Nanobody designs against a prophage protein from Bacillota

Target sequence: MYVNKESVKEKNFLASAKYQNFTEQVDDTGIKADEKGRKIVQAGTVYKKGEKAIGLVFADVDVTYGPQPAAIMVEGYVLEARLPAVVSSEDKATMTGIKFR

Starting nanobody, numbered sequentially along the chain: QVQLQESGGGLVQAGGSLRLSCAASGNISDIIEMGWYRQAPGKERELVASIFDLGYTNYADSVKGRFTISRDNAKNTVYLQMNSLKPEDTAVYYCAADDFSSASYGGNTADDYSYWGQGTQVTVSS

Folding the sequences together gives this model.
């Protein structure tokens, strides 16, 4: 089996070098396989524990073959325009350690 | 814990230039974002420009192309080069700074900044 060699795009949504991450399990819930069969959770995706947004996925996570431990940024400054999706006001309210600019 | 000292304000003819400086002192290791706000009489304080420790900048639409913010992290000083000044730029200009411990999710409003200078008057005559 051959993994597609196309690099996963890095998105630099950090406005500051100061941040804090937790390690969490990231699974394939809601992730569609791409044209090459990969399931990628994009950097900057809102991560929820239960129904509560707790942070942003820090780097792309390949979950093609099951859940993976990954860094979730829980405190920091982000450039909102560089995130892969619009973050709802409800989710922003529970991610109190993240400043959106 | 953090003191901000502005300098460089004054009176200038329309079309002229000024350069504002703001030096930060005190417990400055956690300062992430610095910038300039201005307040004209009878108006709310508004963002002019801000800059992050990584160098990303924001500008009000009204000053884009005319003003340039820069930051010397070694000196903990932020500068605002103001070119092509207009009478509408007349205001008190305040230096502002925010540190990592402040909570905010809304943006670059005045409520998001922990530290403020005393202000420097800029007056642009027609």
């Amino acid at each position: 089996m051959y993994v597609n060699k196309e690099s996963v795009k890095e998105k630099n949504f950090l406005a500051s070098a100061k941040y804090q991450n937790f390690t969490e399990q990231v699974d394939d819930t809601g992730i569609k396989a791409d044209e090459k069969g990969r399931k990628i959770v994009q950097a900057g995706t809102v991560y929820k524990k239960g129904e509560k947004a707790i942070g942003l996925v820090f780097a792309d996570v390949d979950v093609t073959y099951g859940p993976q431990p990954a860094a979730i940024m829980v405190e920091g400054y982000v450039l909102e325009a560089r995130l892969p999706a619009v973050v709802s006001s409800e989710d922003k309210a529970t991610m109190t350690g993240i400043k959106f600019r | 814990q953090v003191q901000l000292q502005e300098s460089g304000g004054g009176l200038v003819q329309a079309g002229g230039s000024l350069r504002l400086s703001c030096a930060a002192s005190g417990n400055i290791s956690d300062i992430i974002e610095m910038g300039w706000y201005r307040q004209a009489p009878g108006k709310e304080r508004e963002l002019v420009a801000s800059i992050f420790d990584l160098g990303y900048t924001n500008y009000a639409d009204s000053v884009k192309g005319r003003f340039t913010i820069s930051r010397d992290n070694a000196k903990n000083t932020v500068y605002l080069q103001m070119n092509s000044l207009k009478p509408e730029d007349t205001a008190v200009y305040y230096c502002a700074a925010d540190d990592f411990s402040s909570a905010s999710y809304g943006g670059n409003t005045a409520d998001d900044y922990s530290y403020w200078g005393q202000g420097t008057q800029v007056t642009v005559s027609s």

The structures here are computed, and each verdict comes from a predicted interface score, not a measured affinity.

1. Q: What does F100→Y do in the binder's CDR3? A: Predicted affinity is higher, and this becomes the working design. Phenylalanine packs against the target's K18, Y19 and E75. Tyrosine keeps K18 and Y19, trades E75 for Y77 and hydrogen-bonds to the backbone of Q20. Its hydroxyl probably adds a polar anchor while preserving the ring's packing.

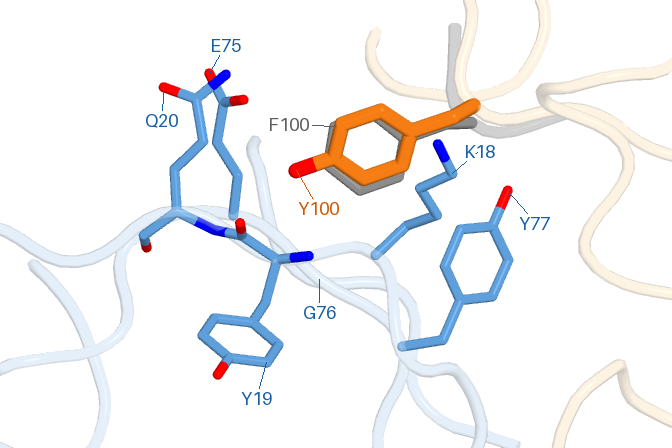
F100→Y near target K18, Y19, Q20 and Y77, with the old side chain overlaid in gray, the new one orange and target residues blue. Here and below, any dashes link polar atoms that lie close in one sampled model; some don't hold up in repeat predictions, and the text doesn't count them.

2. Q: How does G55→Y fare in CDR2? A: It is far inferior by the score and is dropped. Glycine has no steady target contact, and the tyrosine design finds no reliable pose. Contacts do not explain this, but the loop may need glycine's small size or backbone freedom.

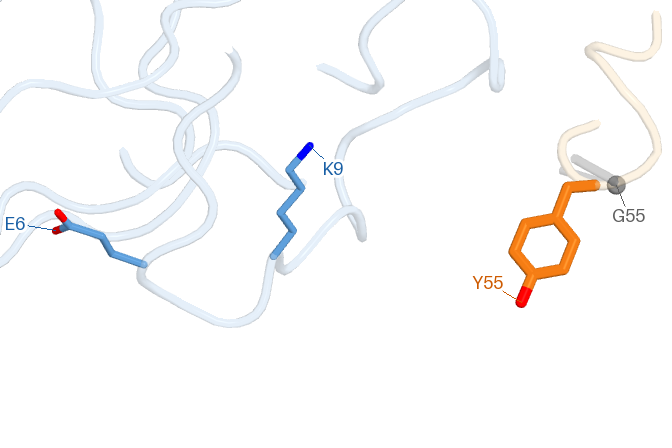
G55→Y with target E6 and K9.

3. Q: What about F52→E in CDR2, with Y105→T and A110→N in CDR3? A: Predicted affinity is much lower, so none is kept. In the working design, F52 rests against the target's A15, Y77 and R101, Y105 lies against its G97, and A110 is free of the target. Removing two packing rings could be costly, but the new pose is too uncertain to tell.

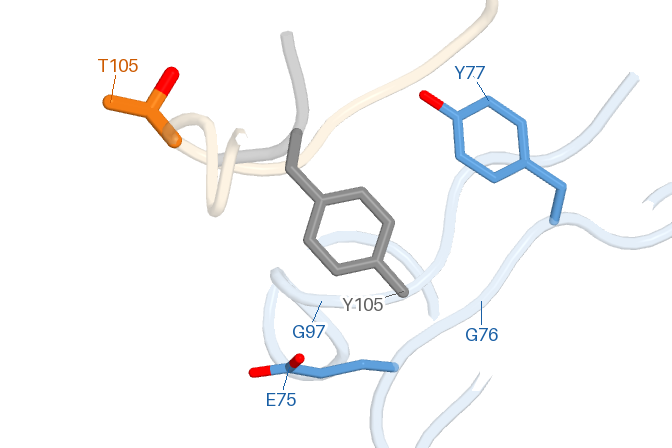
Y105→T, overlaid on the earlier pose, with target E75, G76, Y77 and G97.

4. Q: What follows from D98→E and D112→R in CDR3? A: The pair is superior by the score and joins the working design. The longer acid at 98 keeps the hydrogen bond to the target's Y77 and moves its salt bridge from K99 to R101, while the binder's E33 loses its own bridge to R101. D112 only grazes target K99, whereas R112 packs against R101 despite their like charges. Arginines can stack, especially near an acid, but neither edit can be credited alone.

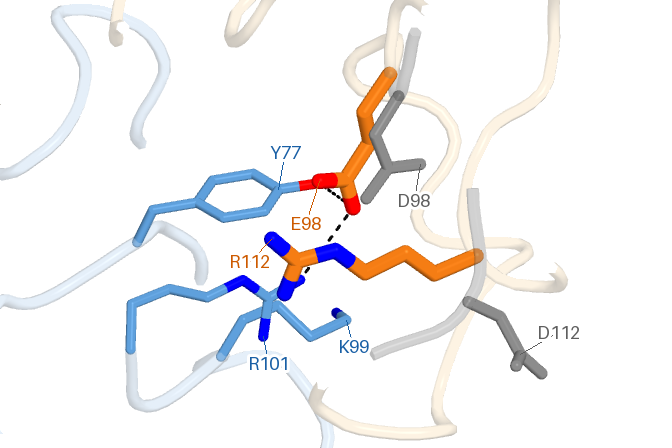
D98→E and D112→R with target Y77, K99 and R101.

5. Q: How do I32→V in CDR1, F52→Y and Y56→W in CDR2, and Y100→K perform? A: They are far inferior by the score and are discarded. Before the edits, I32 touches the target's S16, K18 and Y77, F52 its A15 and R101, and Y56 its L79 and R82. Y100 packs against target K18 and Y77 and hydrogen-bonds to E75. No dependable pose emerges afterward. Lysine may be a poor substitute for a ring beside positively charged K18.

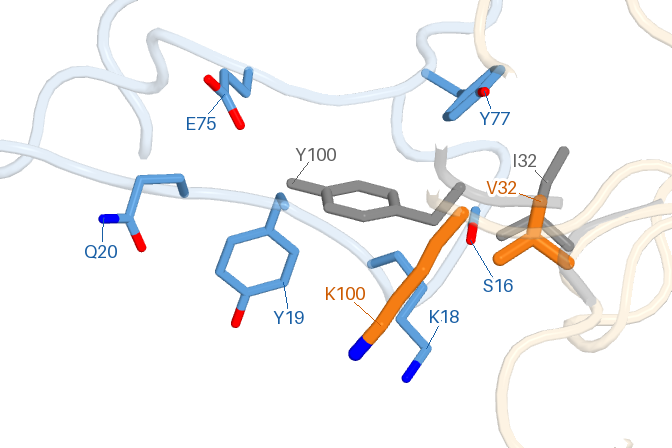
Y100→K and I32→V, overlaid on the earlier pose, with target S16, K18, E75 and Y77.

6. Q: What comes of D30→N and I32→V in CDR1, with S104→I and Y105→R in CDR3? A: Predicted affinity is higher, and all four are carried forward. N30 replaces a salt bridge to the target's K18 with a hydrogen bond, and V32 keeps isoleucine's contacts. Where serine merely brushes target K99, I104 lies across E75, G76, Y77, G97 and K99. R105 gives up tyrosine's packing on K99, and the binder's F52 regains Y77. The broad nonpolar contact at 104 is a plausible source of the gain, though it is not isolated.

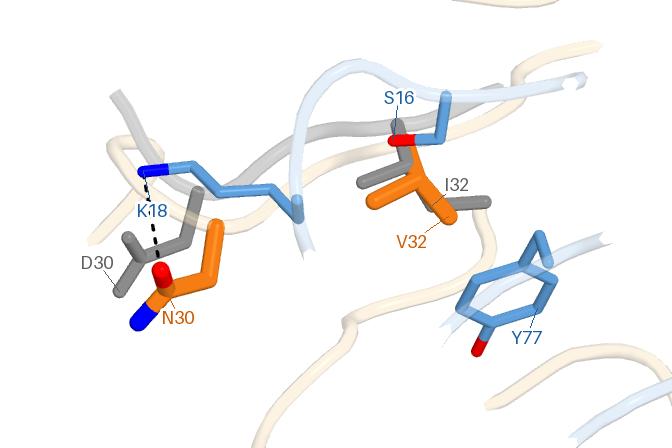
I32→V and D30→N with target S16, K18 and Y77.

7. Q: And D53→Y in CDR2, with D99→G and G107→A in CDR3? A: Predicted affinity is far lower, with no trustworthy pose, and the working design stands. D53 normally hydrogen-bonds to the target's S16 and the backbone of A17, while the binder's D99 hardly reaches target Y77 and G107 makes no lasting contact. Tyrosine may not fit the small polar site, or the glycine changes may reshape CDR3.

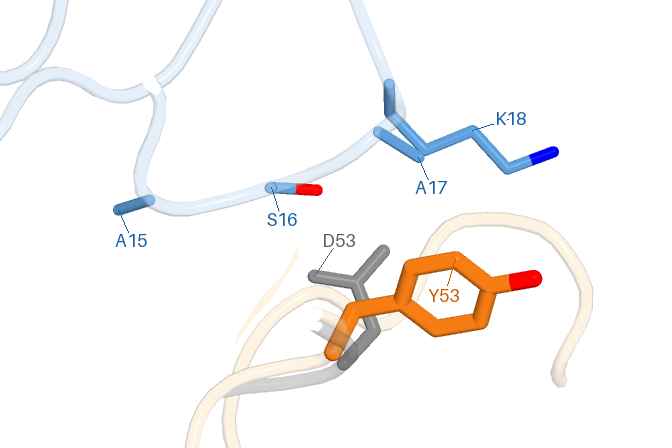
D53→Y, overlaid on the earlier pose, with target A15, S16, A17 and K18.

8. Q: What is the effect of F52→A, D53→E, Y100→F and, in CDR3, T109→G? A: The set is far inferior by the score and is left behind. A52 retains only the target's A15, losing Y77 and R101, and F100 lacks the hydrogen bond to E75. Position 109 stays out of contact. E53 adds a salt bridge to target K18, but the binder shifts, and its N30 loses K18. The new bridge apparently cannot offset the losses.

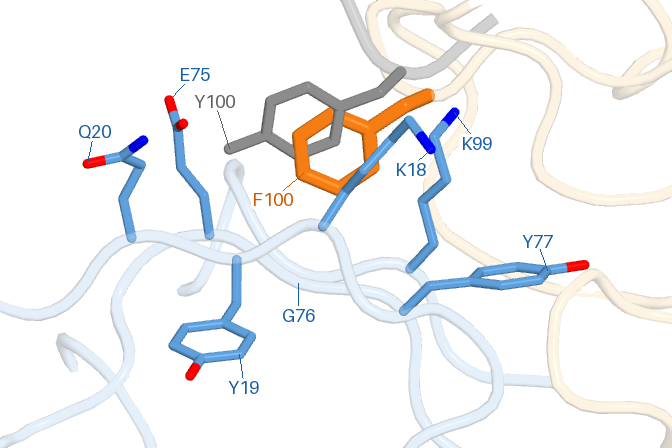
Y100→F with target K18, E75, G76 and Y77.

9. Q: What does F52→G do alone? A: Predicted affinity is lower, so phenylalanine stays. Glycine loses the packing against the target's A15, Y77 and R101, and the binder's N30 loses its hydrogen bond to K18. The ring seems to fill this patch and help seat the neighboring loop.

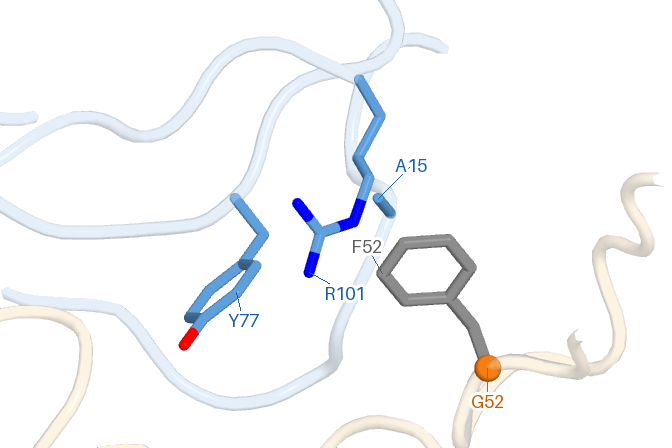
F52→G with target A15, Y77 and R101.

10. Q: How about N58→D in CDR2, with S101→D and S114→Q in CDR3? A: The result is superior by the score and becomes the working design. None of these positions steadily touches the target before or after, and the binder's S29 loses a backbone hydrogen bond to target K18. Contacts leave the gain unexplained, although added negative charge might suit a site rich in lysine and arginine.

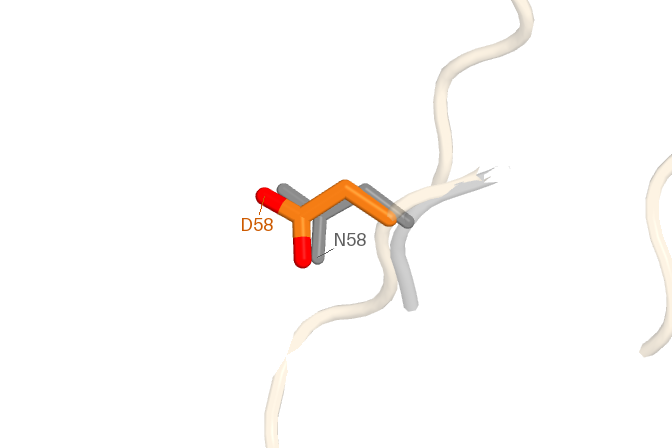
Close-up of N58→D, with no target residue near enough to draw.

11. Q: What if V32→I, E98→D, Y100→F and R112→D restore the starting residues there? A: Predicted affinity is lower, and the reversions are not adopted. Position 32 keeps its contacts, but D98 scarcely reaches the target's Y77 and loses the salt bridge to R101. F100 still packs but cannot hydrogen-bond to target E75, and D112 leaves R101. The result suggests that glutamate's reach and tyrosine's hydroxyl matter, without separating them.

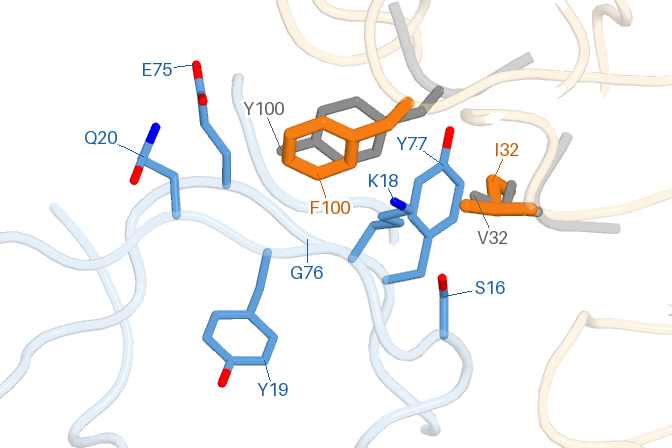
Y100→F and V32→I with target S16, K18, Y19, E75 and Y77.

12. Q: Where does L54→F in CDR2 lead? A: It is inferior by the score, and leucine remains. Both side chains cover the target's L14, A15, S16 and A17. Elsewhere, the binder's E98 and D111 gain bonds to target K99, while A103 loses its bond to K99 and Y100 loses Y19. The larger ring finds no new partner and may nudge CDR3 out of place.

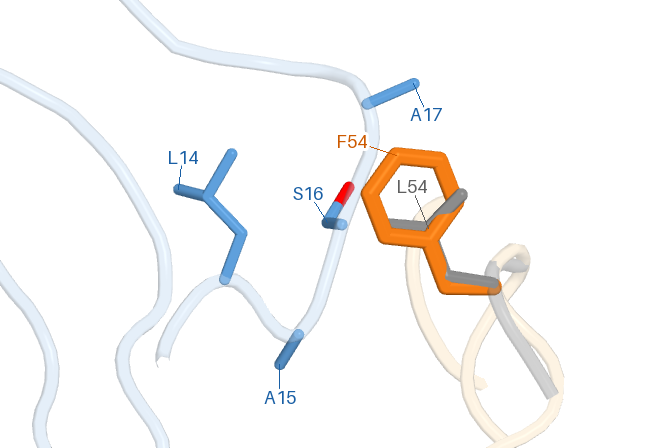
L54→F with target L14, A15, S16 and A17.

13. Q: How do F52→H, Y56→N and Y100→W compare with the working design? A: Predicted affinity is much lower, and they are set aside. H52 keeps the target's A15 and R101 but loses Y77. N56 keeps L79 and adds a hydrogen bond to R82. W100 spreads onto target E75 and G76 but lacks the hydrogen bond to E75. The added contacts seem not to replace the lost ones.

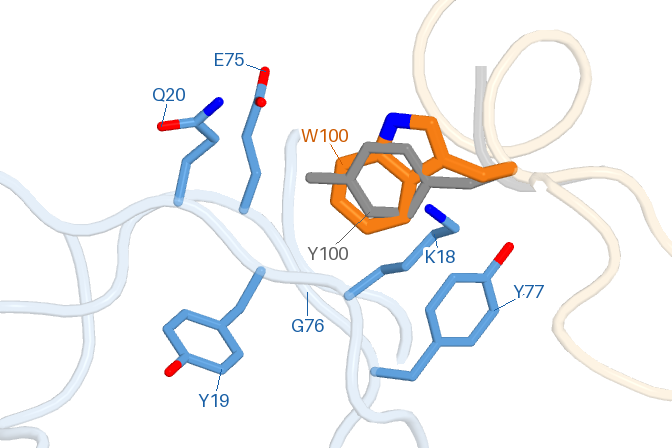
Y100→W with target K18, Y19, E75, G76 and Y77.

14. Q: What results from E33→N in CDR1 with Y100→L? A: This design is far inferior by the score, and neither edit is retained. Neutral N33 loses the salt bridge to the target's R101, which E33 makes again in the working design. L100 gains a backbone hydrogen bond to target K99 but loses Y19 and the bond to E75. The binder shifts, perhaps because two anchors weaken together.

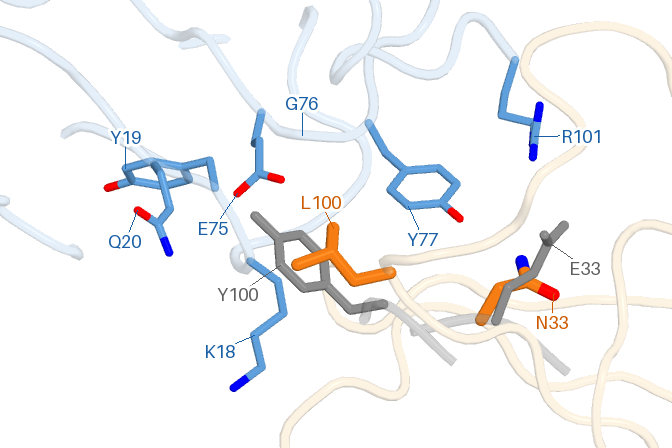
Y100→L and E33→N with target K18, Y19, E75, Y77 and R101.

15. Q: What happens with E33→I, F52→L and, in CDR3, N108→M? A: Predicted affinity is lower, so the working design is unchanged. I33 trades its salt bridge to the target's R101 for packing on Y77, L52 loses Y77, and M108 loses asparagine's faint contact with K99. The binder's E98 and R112 also let go of R101. Nonpolar packing appears a poor exchange for this charged network.

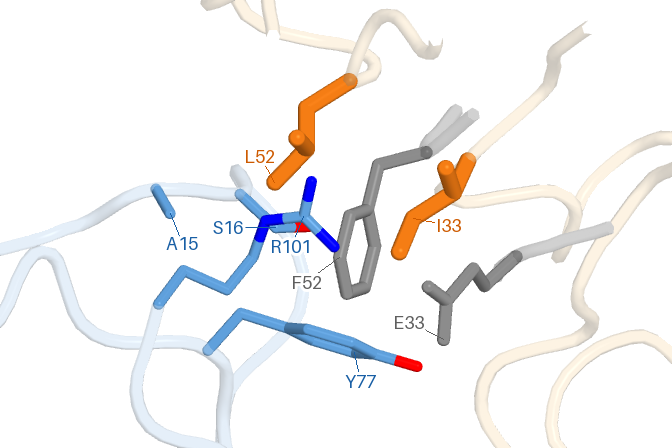
F52→L and E33→I with target A15, S16, Y77 and R101.

16. Q: And E33→T, Y56→N and E98→F? A: By the score they are far inferior, and none goes forward. N56 still touches the target's L79, but neither T33 nor F98 holds a steady contact. Both salt bridges to target R101 disappear, along with E98's hydrogen bond to Y77. Leaving that arginine without either acid is the likely cost.

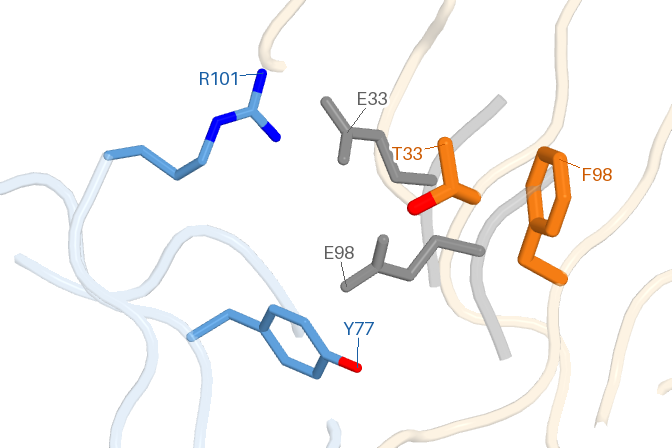
E98→F and E33→T with target Y77 and R101.

17. Q: What does A110→E do in CDR3? A: Predicted affinity is about the same, and the working design keeps alanine. Neither residue has a steady target contact, and extra negative charge here brings no evident benefit.

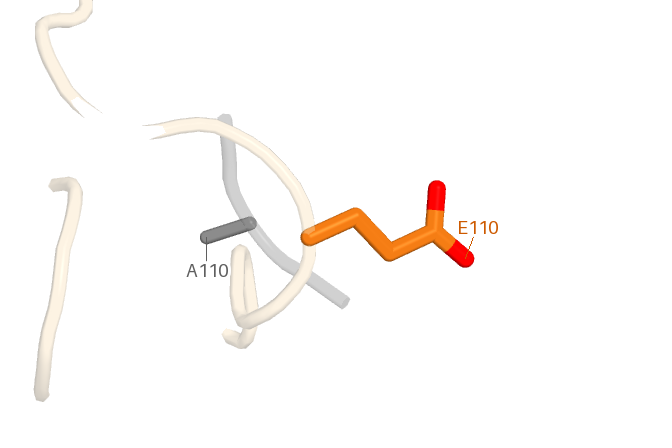
Close-up of A110→E, with no target residue near enough to draw.

18. Q: How do F52→Y, Y56→W and Y100→R fare? A: They are far inferior by the score and are not kept. They replace the rings that meet the target's A15, Y77 and R101 (position 52), L79 (56), and K18, Y19, E75 and Y77 (100), and no convincing pose results. As in design 5, crowding in CDR2 or positive charge near target K18 could be responsible.

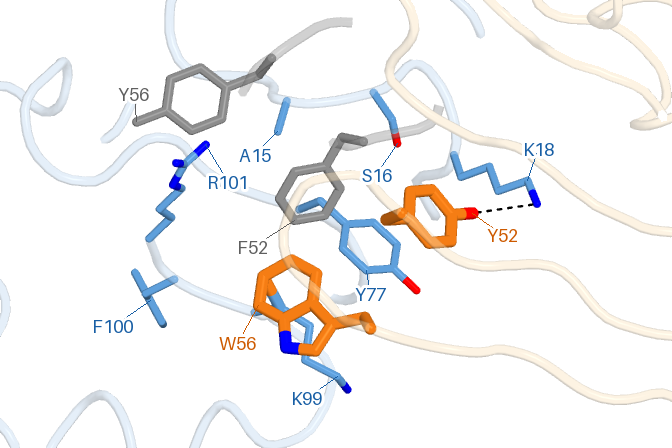
F52→Y and Y56→W, overlaid on the earlier pose, with target A15, Y77 and R101.

Design 10 is the best overall, with a confidently modelled interface and much higher predicted affinity than the start. Its sequence is: QVQLQESGGGLVQAGGSLRLSCAASGNISNIVEMGWYRQAPGKERELVASIFDLGYTDYADSVKGRFTISRDNAKNTVYLQMNSLKPEDTAVYYCAAEDYDSAIRGGNTADRYQYWGQGTQVTVSS

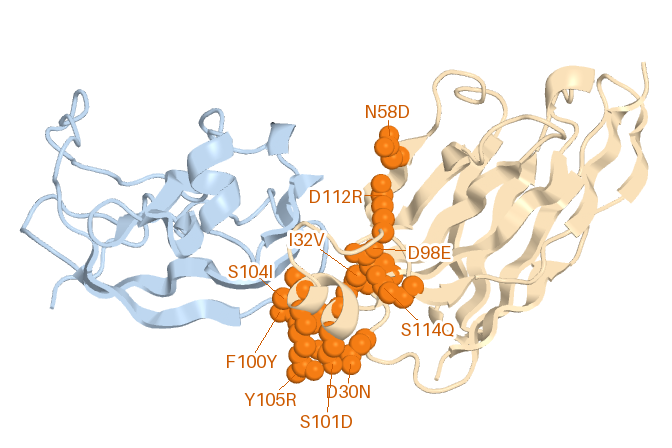
The final complex, with the target pale blue, the binder pale orange and side chains that differ from the start as orange spheres.

The predictions favor a binder that surrounds the target's Y77 with rings and aliphatic side chains, held by a few polar anchors. Single edits support tyrosine at binder position 100, packing near target K18 and Y77 with its hydroxyl free to bond; phenylalanine at 52, against A15, Y77 and R101; leucine over phenylalanine at 54, along L14 to A17; and glycine over tyrosine at 55.

Grouped edits give less certain support to glutamates at binder positions 33 and 98 for the target's R101, with R112 alongside. They also point to isoleucine at 104 near target G97 and K99, a small acid at 53 for S16 and A17, and tyrosine at 56 against L79. The binder's N30 and V32 complete the contact around target K18.

The predictions argue against removing the acids that meet target R101, adding bulk at binder positions 53 to 55, or replacing the rings at 52 and 100 with small or charged side chains. A new contact is not enough when established ones are lost to make it.